The target was a glyoxalase/bleomycin resistance protein/dioxygenase superfamily protein.

Target sequence: MTIRRVVPDIRCDDLDGSRRFYGLLGFVEVMNLGWVTTLASPSNPTAQLTLMGEDATAAVHPDMSIEVDDVDAVYATVVAAGAEIVHPLQDEEWGVRRFFVRDPNGQVVNVVGHL

Starting antibody Fv, numbered sequentially along each chain: VH: QVQLVQSGAEVKKPGSSVKVSCKASGGDLDLYTDGWVRQAPGQGLEWVGSVLPLLDTTNYARKFQGRVTITADKSSNIAYMELTSLRFEDTAVYYCARKQLRTFGYDDDDDDDLKEVWGQGTTVTVSS VL: QSALTQPPSASGSPGQSVTISCTGTYNKVGPHRLVSWYQQHAGKVPKLMIFENSKRPSGVPDRFSGSKSGNTASLTVSGLQAEDEADYYCSSIENSKNILVFGGGTKLTVL

Predicted starting complex, target first:
Amino acid sequence: MTIRRVVPDIRCDDLDGSRRFYGLLGFVEVMNLGWVTTLASPSNPTAQLTLMGEDATAAVHPDMSIEVDDVDAVYATVVAAGAEIVHPLQDEEWGVRRFFVRDPNGQVVNVVGHL
Amino acid sequence: QVQLVQSGAEVKKPGSSVKVSCKASGGDLDLYTDGWVRQAPGQGLEWVGSVLPLLDTTNYARKFQGRVTITADKSSNIAYMELTSLRFEDTAVYYCARKQLRTFGYDDDDDDDLKEVWGQGTTVTVSS
Amino acid sequence: QSALTQPPSASGSPGQSVTISCTGTYNKVGPHRLVSWYQQHAGKVPKLMIFENSKRPSGVPDRFSGSKSGNTASLTVSGLQAEDEADYYCSSIENSKNILVFGGGTKLTVL
């Protein structure tokens, strides 16, 4: 079980304005699916963040995403520990498999893997 | 200002392989996505795949999975597309296209512009 | 079979407006997705005309406009000129891995 990336997920009402703001901080856009955009640092590509508009497939917005090698194994571990699942483990139409879990502080974690 | 120059036309037999090169001059060497698009005679555009050197990622259209390899050599600023197990239907013009990664707030003149440059195309003919 | 559907042809007279449609599924063309348009003259390389549904790259005349409603994106060419005769392709990003898909293309004839 390997963590590949950990990125903050920024809820945005103004995606264009948000891209400009984080561009001032040195980020470049590496993926834009419309409602979600990934920004990365040119000097350290593992320094990334996600800008998110409305996600029609989820009732809550995540605060961060953790990309892992084996989402199903992490899901089993988290469920066995009694953690609160707030988005069911499923495949999404944009090519990921994910679930959301709430941490002890109420933060929503998107645990995700690419298909 | 960025220019892409592709390798020359190739005639190949079925079952063989072809490797097309795309050399870029000018621009930022590692802030691009290099994409590959083909066009069979009289047909539309078909995306083959891409490489993003910044993240060391490659992605291929499902149709080409297992037969295509796209690479980039940052030191020479050359991208490559290799297609194996060639078939007659692989006869096409193969284009490389470079899309500059967008930076916001660094260049007020180009904040919302998207810069995309295409190579001249490489004709690959598969015949026996 | 293209995942994005375009009419195979369109035509108009000089000075008129022509609209080319591009229809796909919700996850390709829907309200939260991004569509681009390319122009290709015969024997030439494609040129990006519209990105992010309605934005024009530098150097593209404002008589080219893009819009989207529901699962249909549209390219409108107003003030039609002879040099607008070309093939036009829509495209969208299919998933988070930047997998691109093209429409089948529309041949625009200027009468």

All structures and effects were derived by computation, without experimental measurement.

Step 1 combined VL G30R and N98M and was predicted to be neutral, so the starting design remained the reference. VL R30 formed a salt bridge with target E93, while VL M98 still packed against target M31 but lacked asparagine's hydrogen bond to the target V30 backbone. Other polar contacts disappeared, possibly offsetting the gain.

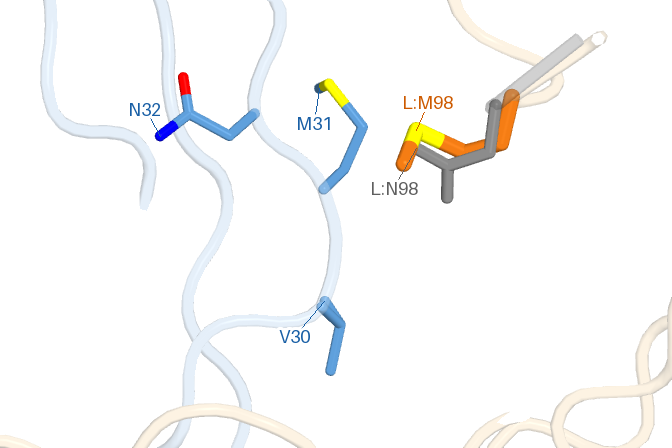
VL N98M near target V30, M31 and N32, with the old side chain gray, the new one orange and target residues blue. Throughout, dashed lines are the polar contacts of just the one model drawn; the text goes by what most predictions agree on, which may be fewer bonds.

In step 2, VH L55V and R102K with VL E94L were predicted to be deleterious. The shorter valine in CDR-H2 only grazed target V30 and P45, where leucine had packed, suggesting that reach mattered. VH K102 behaved like the arginine, and VL 94 remained peripheral.

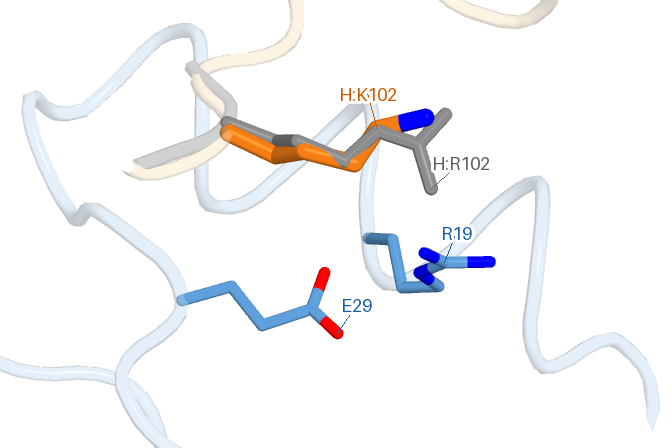
VH R102K with target R19 and E29.

Step 3, comprising VH L54W, VH L101Y and VL N98K, was predicted to be severely damaging. The variant could not be placed reliably on the target, so contacts offered no explanation. Previously, VH L54 had rested against target P42 and P45.

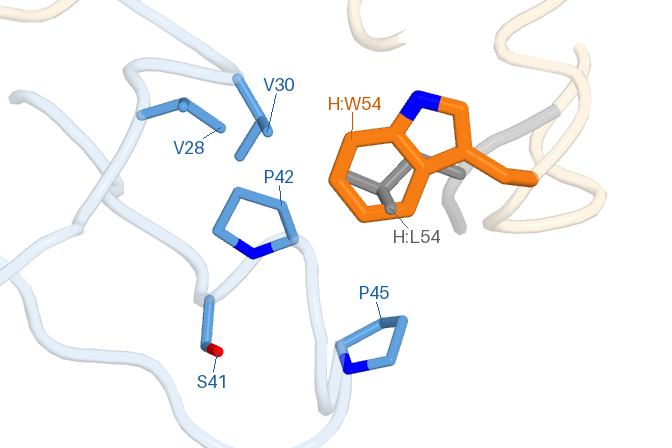
VH L54W overlaid on the reference pose, near target V28, V30, P42 and P45.

For step 4, VH L55I, F104Q and G105V were predicted to be damaging. VH I55 retained target V30 but lost P45. In CDR-H3, the phenylalanine had lain against target R19, R20 and E29, whereas glutamine shifted toward R20, G23 and L24. VH V105 made no lasting contact, and the salt bridge from VL E52 to target R19 broke.

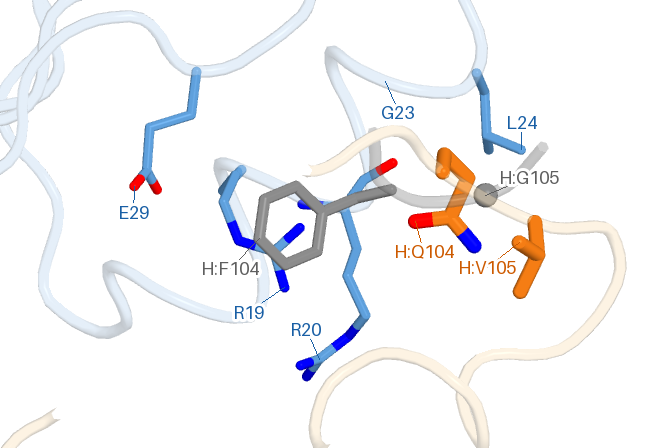
VH F104Q and G105V with target R19, R20, G23, L24 and E29.

Step 5 introduced VH Y106L with VL S96I and N98M, a set predicted to be beneficial, and became the reference. In CDR-L3, I96 gave up hydrogen bonds made by serine but kept the backbone pairing with target W94, and it packed against target M31, W94, V96 and H114. Covering this largely nonpolar patch was the likeliest source of the gain, since VH L106 lay clear of the target and VL N98M had featured in a neutral step.

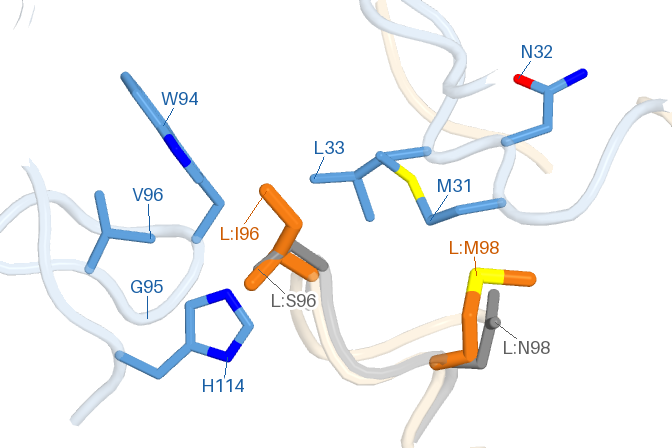
VL S96I and N98M with target M31, W94, V96 and H114.

In step 6, VH F104Y with VL R33Y and M98N was predicted to be deleterious. VH Y104 added a hydrogen bond to target E29, and VL Y33 preserved packing on target L33. VL N98 regained its bond to the target V30 backbone but left M31, and VL H32 lost its backbone bond to target W35. These losses may have outweighed the new bonds.

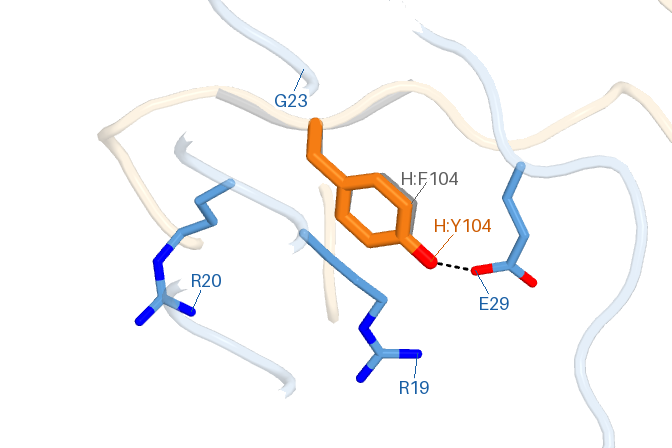
VH F104Y with target R19, R20, G23 and E29.

Step 7 paired VH F104Y with VL R33N and was predicted to be strongly deleterious. The tyrosine again bonded to target E29, but the short asparagine in CDR-L1 scarcely reached target L33. Links from VL H32 to target W35 and from VL E52 to target R19 also vanished. Comparison with step 6 hinted that shortening VL 33 was costly.

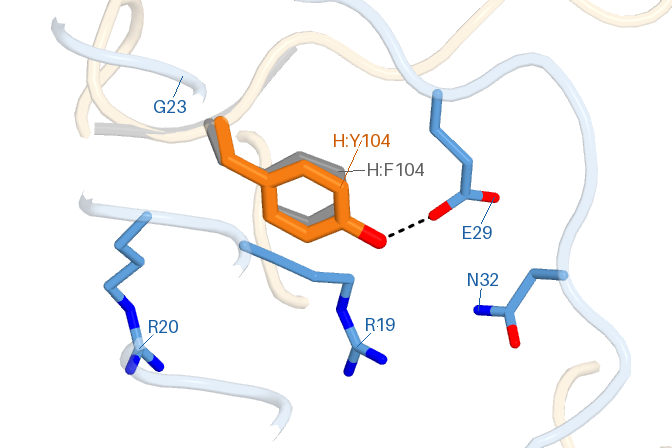
VH F104Y near target R19, R20, E29 and N32.

The step 8 replacements, VH T33R and T103V, were predicted to be advantageous and were carried forward. Threonine 33 in CDR-H1 had made no consistent contact, whereas arginine was long enough to donate a hydrogen bond to the target V30 backbone. VH V103 kept the packing on target V28 with a fully nonpolar side chain. Salt bridges also formed from VH D111 to target R20 and from VL R33 to target E93.

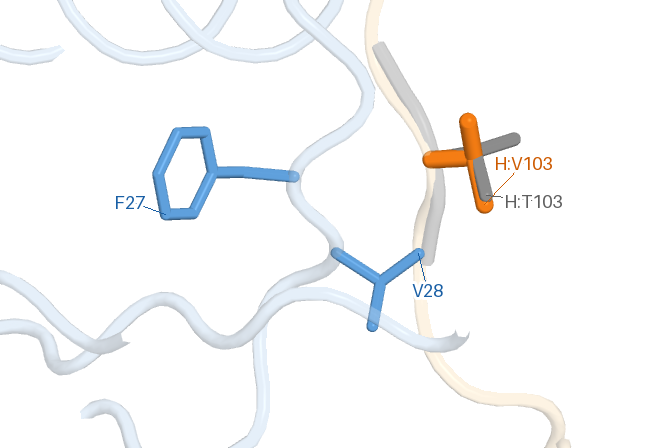
VH T103V beside target F27 and V28.

In step 9, VH L54K and L55Y with VL R33H were predicted to be damaging. VH Y55 spread across target V30, A40, S41, P42 and P45 and bonded to the A40 backbone. However, VH K54 lost target P45, and VL H33 lost both the packing on target L33 and the salt bridge to E93. The tyrosine's broader footprint apparently did not compensate.

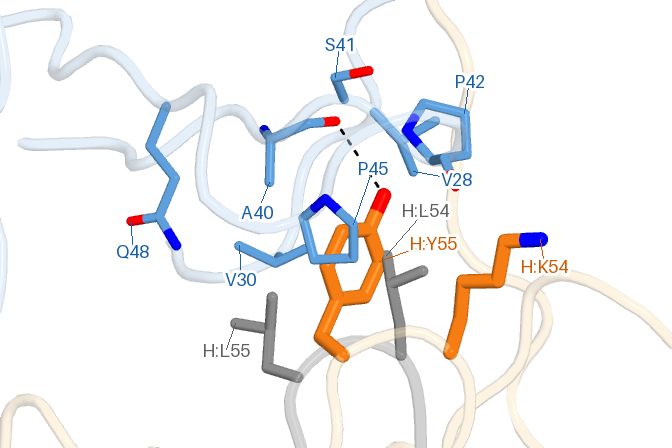
VH L55Y and L54K with target V30, A40, S41, P42 and P45.

Step 10, VH F104R with VL V29N and G30R, was predicted to be beneficial and provided the new reference. VL N29 reached target T57, which valine had not, and VL R30 brushed target E93 and W94. VH R104 largely abandoned the phenylalanine's site, and CDR-H3 shifted: V103 moved onto target R19, while L101 packed on target V28 and took over the backbone bond to E29 from VH R102. The latter no longer crowded the like-charged target R19. This rearrangement may have mattered more than the new side chains' own contacts.

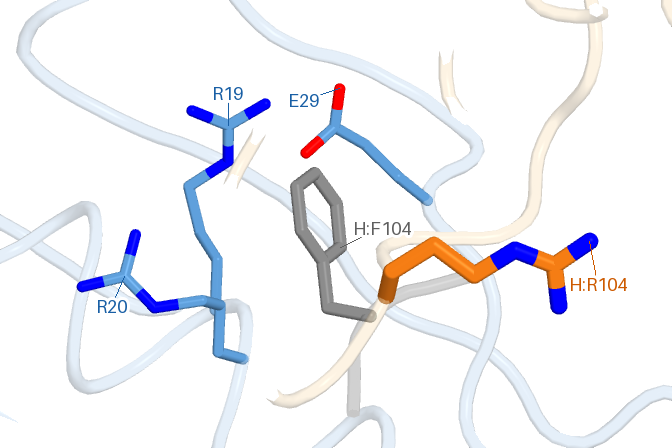
VH F104R with target R19, R20 and E29.

For step 11, VH L101F and VL I93L were predicted to be highly damaging. VH F101 still met target V28 but lost the backbone bond to E29, and VH V103 came away from target R19 and E29. As VL 93 stayed marginal, the bulkier ring had probably disturbed CDR-H3.

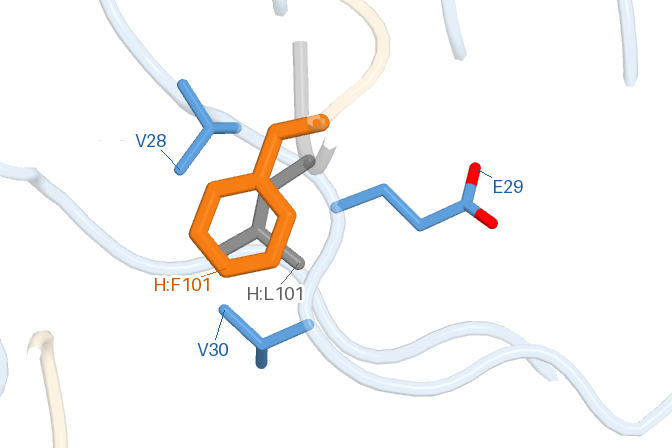
VH L101F with target V28, E29 and V30.

Step 12 combined VH R102L and VL N29M, which were predicted to be tolerated without benefit and were not retained. Both residues at VH 102 only skimmed target V28. VL M29 lost target T57, while VL R33 regained its salt bridge to target E93. Neither replaced side chain appeared essential.

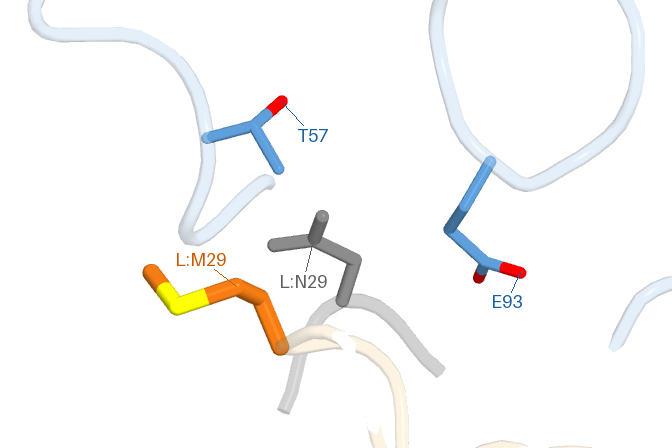
VL N29M near target T57 and E93.

In step 13, VH L31F and R33G were predicted to be markedly deleterious. CDR-H1 lost both the leucine's packing on target P42 and the arginine's bond to the target V30 backbone, with nothing in exchange. VH L101 also left target V28 and E29, suggesting that CDR-H1 helped to position CDR-H3.

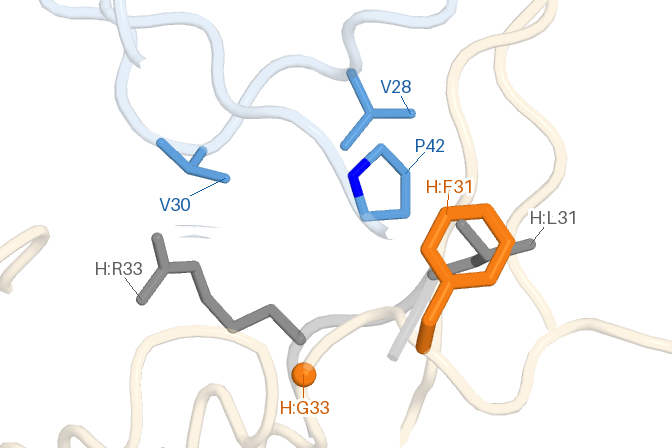
VH L31F and R33G with target V28, V30 and P42.

Step 14 brought VH L52F and L101P, and the pair was predicted to be damaging. VH F52 packed on target V30 as leucine had. Proline, which has no amide hydrogen to donate, lost the backbone bond to target E29 along with the packing on V28. VH R102 bridged to target E29 but again approached the positive R19.

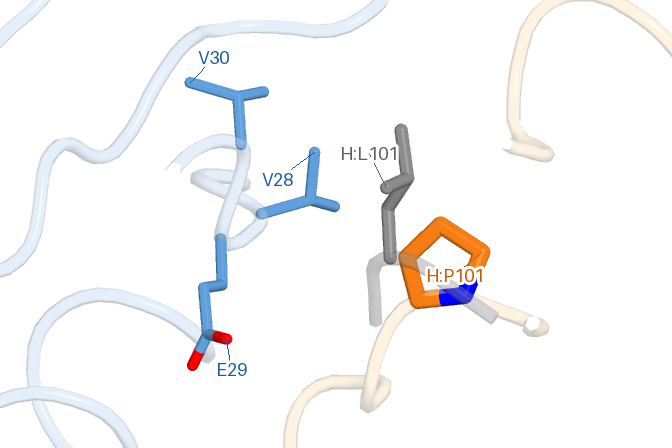
VH L101P with target V28, E29 and V30.

In step 15, VH G105L with VL R30N and N95S was predicted to be deleterious. VH 105 and VL 30 lost only light contacts, the former with target R20 and L24 and the latter with target E93 and W94. The smaller VL S95 no longer packed on target W94, which was the clearest candidate for the cost.

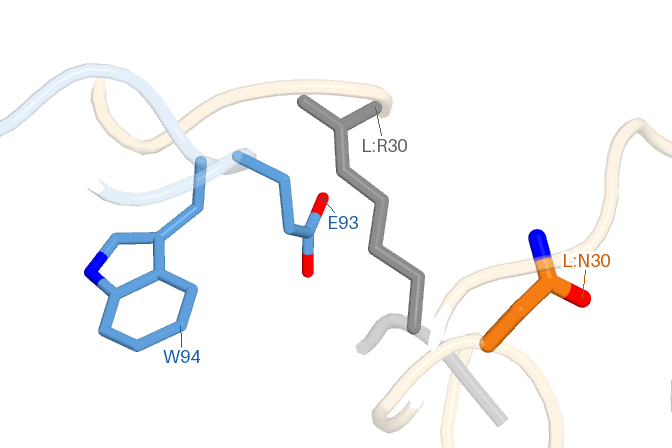
VL R30N near target E93 and W94.

Step 16, comprising VH L54W, VH L101T and VL K97V, was predicted to be severely deleterious. VH W54 extended to target V28, V30 and A40 but left P45. VH T101 kept target V28 without the backbone bond to E29, and valine could not reproduce the bond from VL K97 to the target L115 backbone. The extra aromatic packing seemingly did not repay these losses.

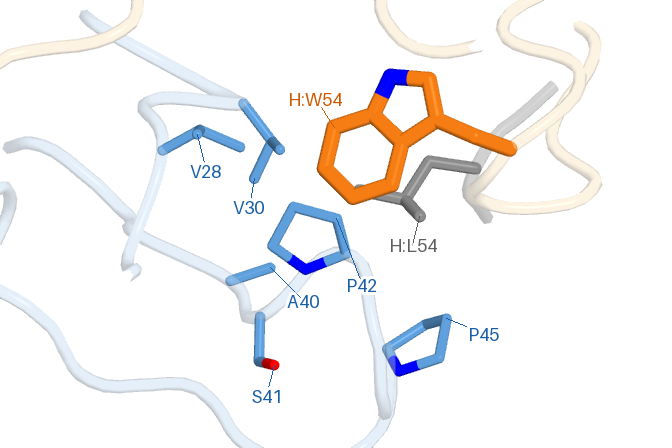
VH L54W with target V28, V30, A40, P42 and P45.

The best design was that of step 10, predicted to be far superior to the start. It carried VH T33R, T103V, F104R and Y106L with VL V29N, G30R, S96I and N98M.

Its sequence: VH: QVQLVQSGAEVKKPGSSVKVSCKASGGDLDLYRDGWVRQAPGQGLEWVGSVLPLLDTTNYARKFQGRVTITADKSSNIAYMELTSLRFEDTAVYYCARKQLRVRGLDDDDDDDLKEVWGQGTTVTVSS VL: QSALTQPPSASGSPGQSVTISCTGTYNKNRPHRLVSWYQQHAGKVPKLMIFENSKRPSGVPDRFSGSKSGNTASLTVSGLQAEDEADYYCSSIENIKMILVFGGGTKLTVL

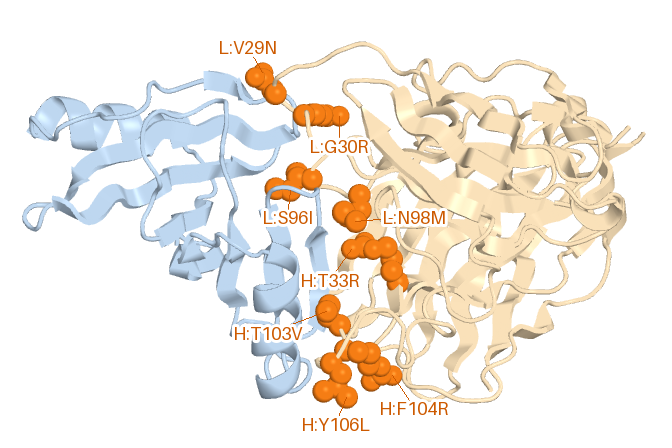
The final complex, with the target pale blue, the binder pale orange and the replaced side chains as orange spheres.

Overall, the predictions favored aliphatic packing combined with hydrogen bonds to the target backbone, although grouped replacements left individual contributions uncertain. Target V30, P42 and P45 were best served by leucines at VH 31, 52, 54 and 55. The target V28–V30 strand suited leucine at VH 101 and a long donor, arginine, at VH 33, with valine at VH 103 against target R19, R20 and E29. Around target M31, W94 and V96, the predictions favored isoleucine at VL 96 and methionine at VL 98, flanked by asparagine at VL 95 and lysine at VL 97. VL H32 and L34 covered target N32–W35, and VL E52 paired with target R19.

The predictions argued against replacing VH L101, removing the VH R33 side chain, placing tryptophan or lysine at VH 54, or exchanging VL R33 for a shorter residue. Added aromatic contacts did not pay in sets that also sacrificed established packing or backbone bonds.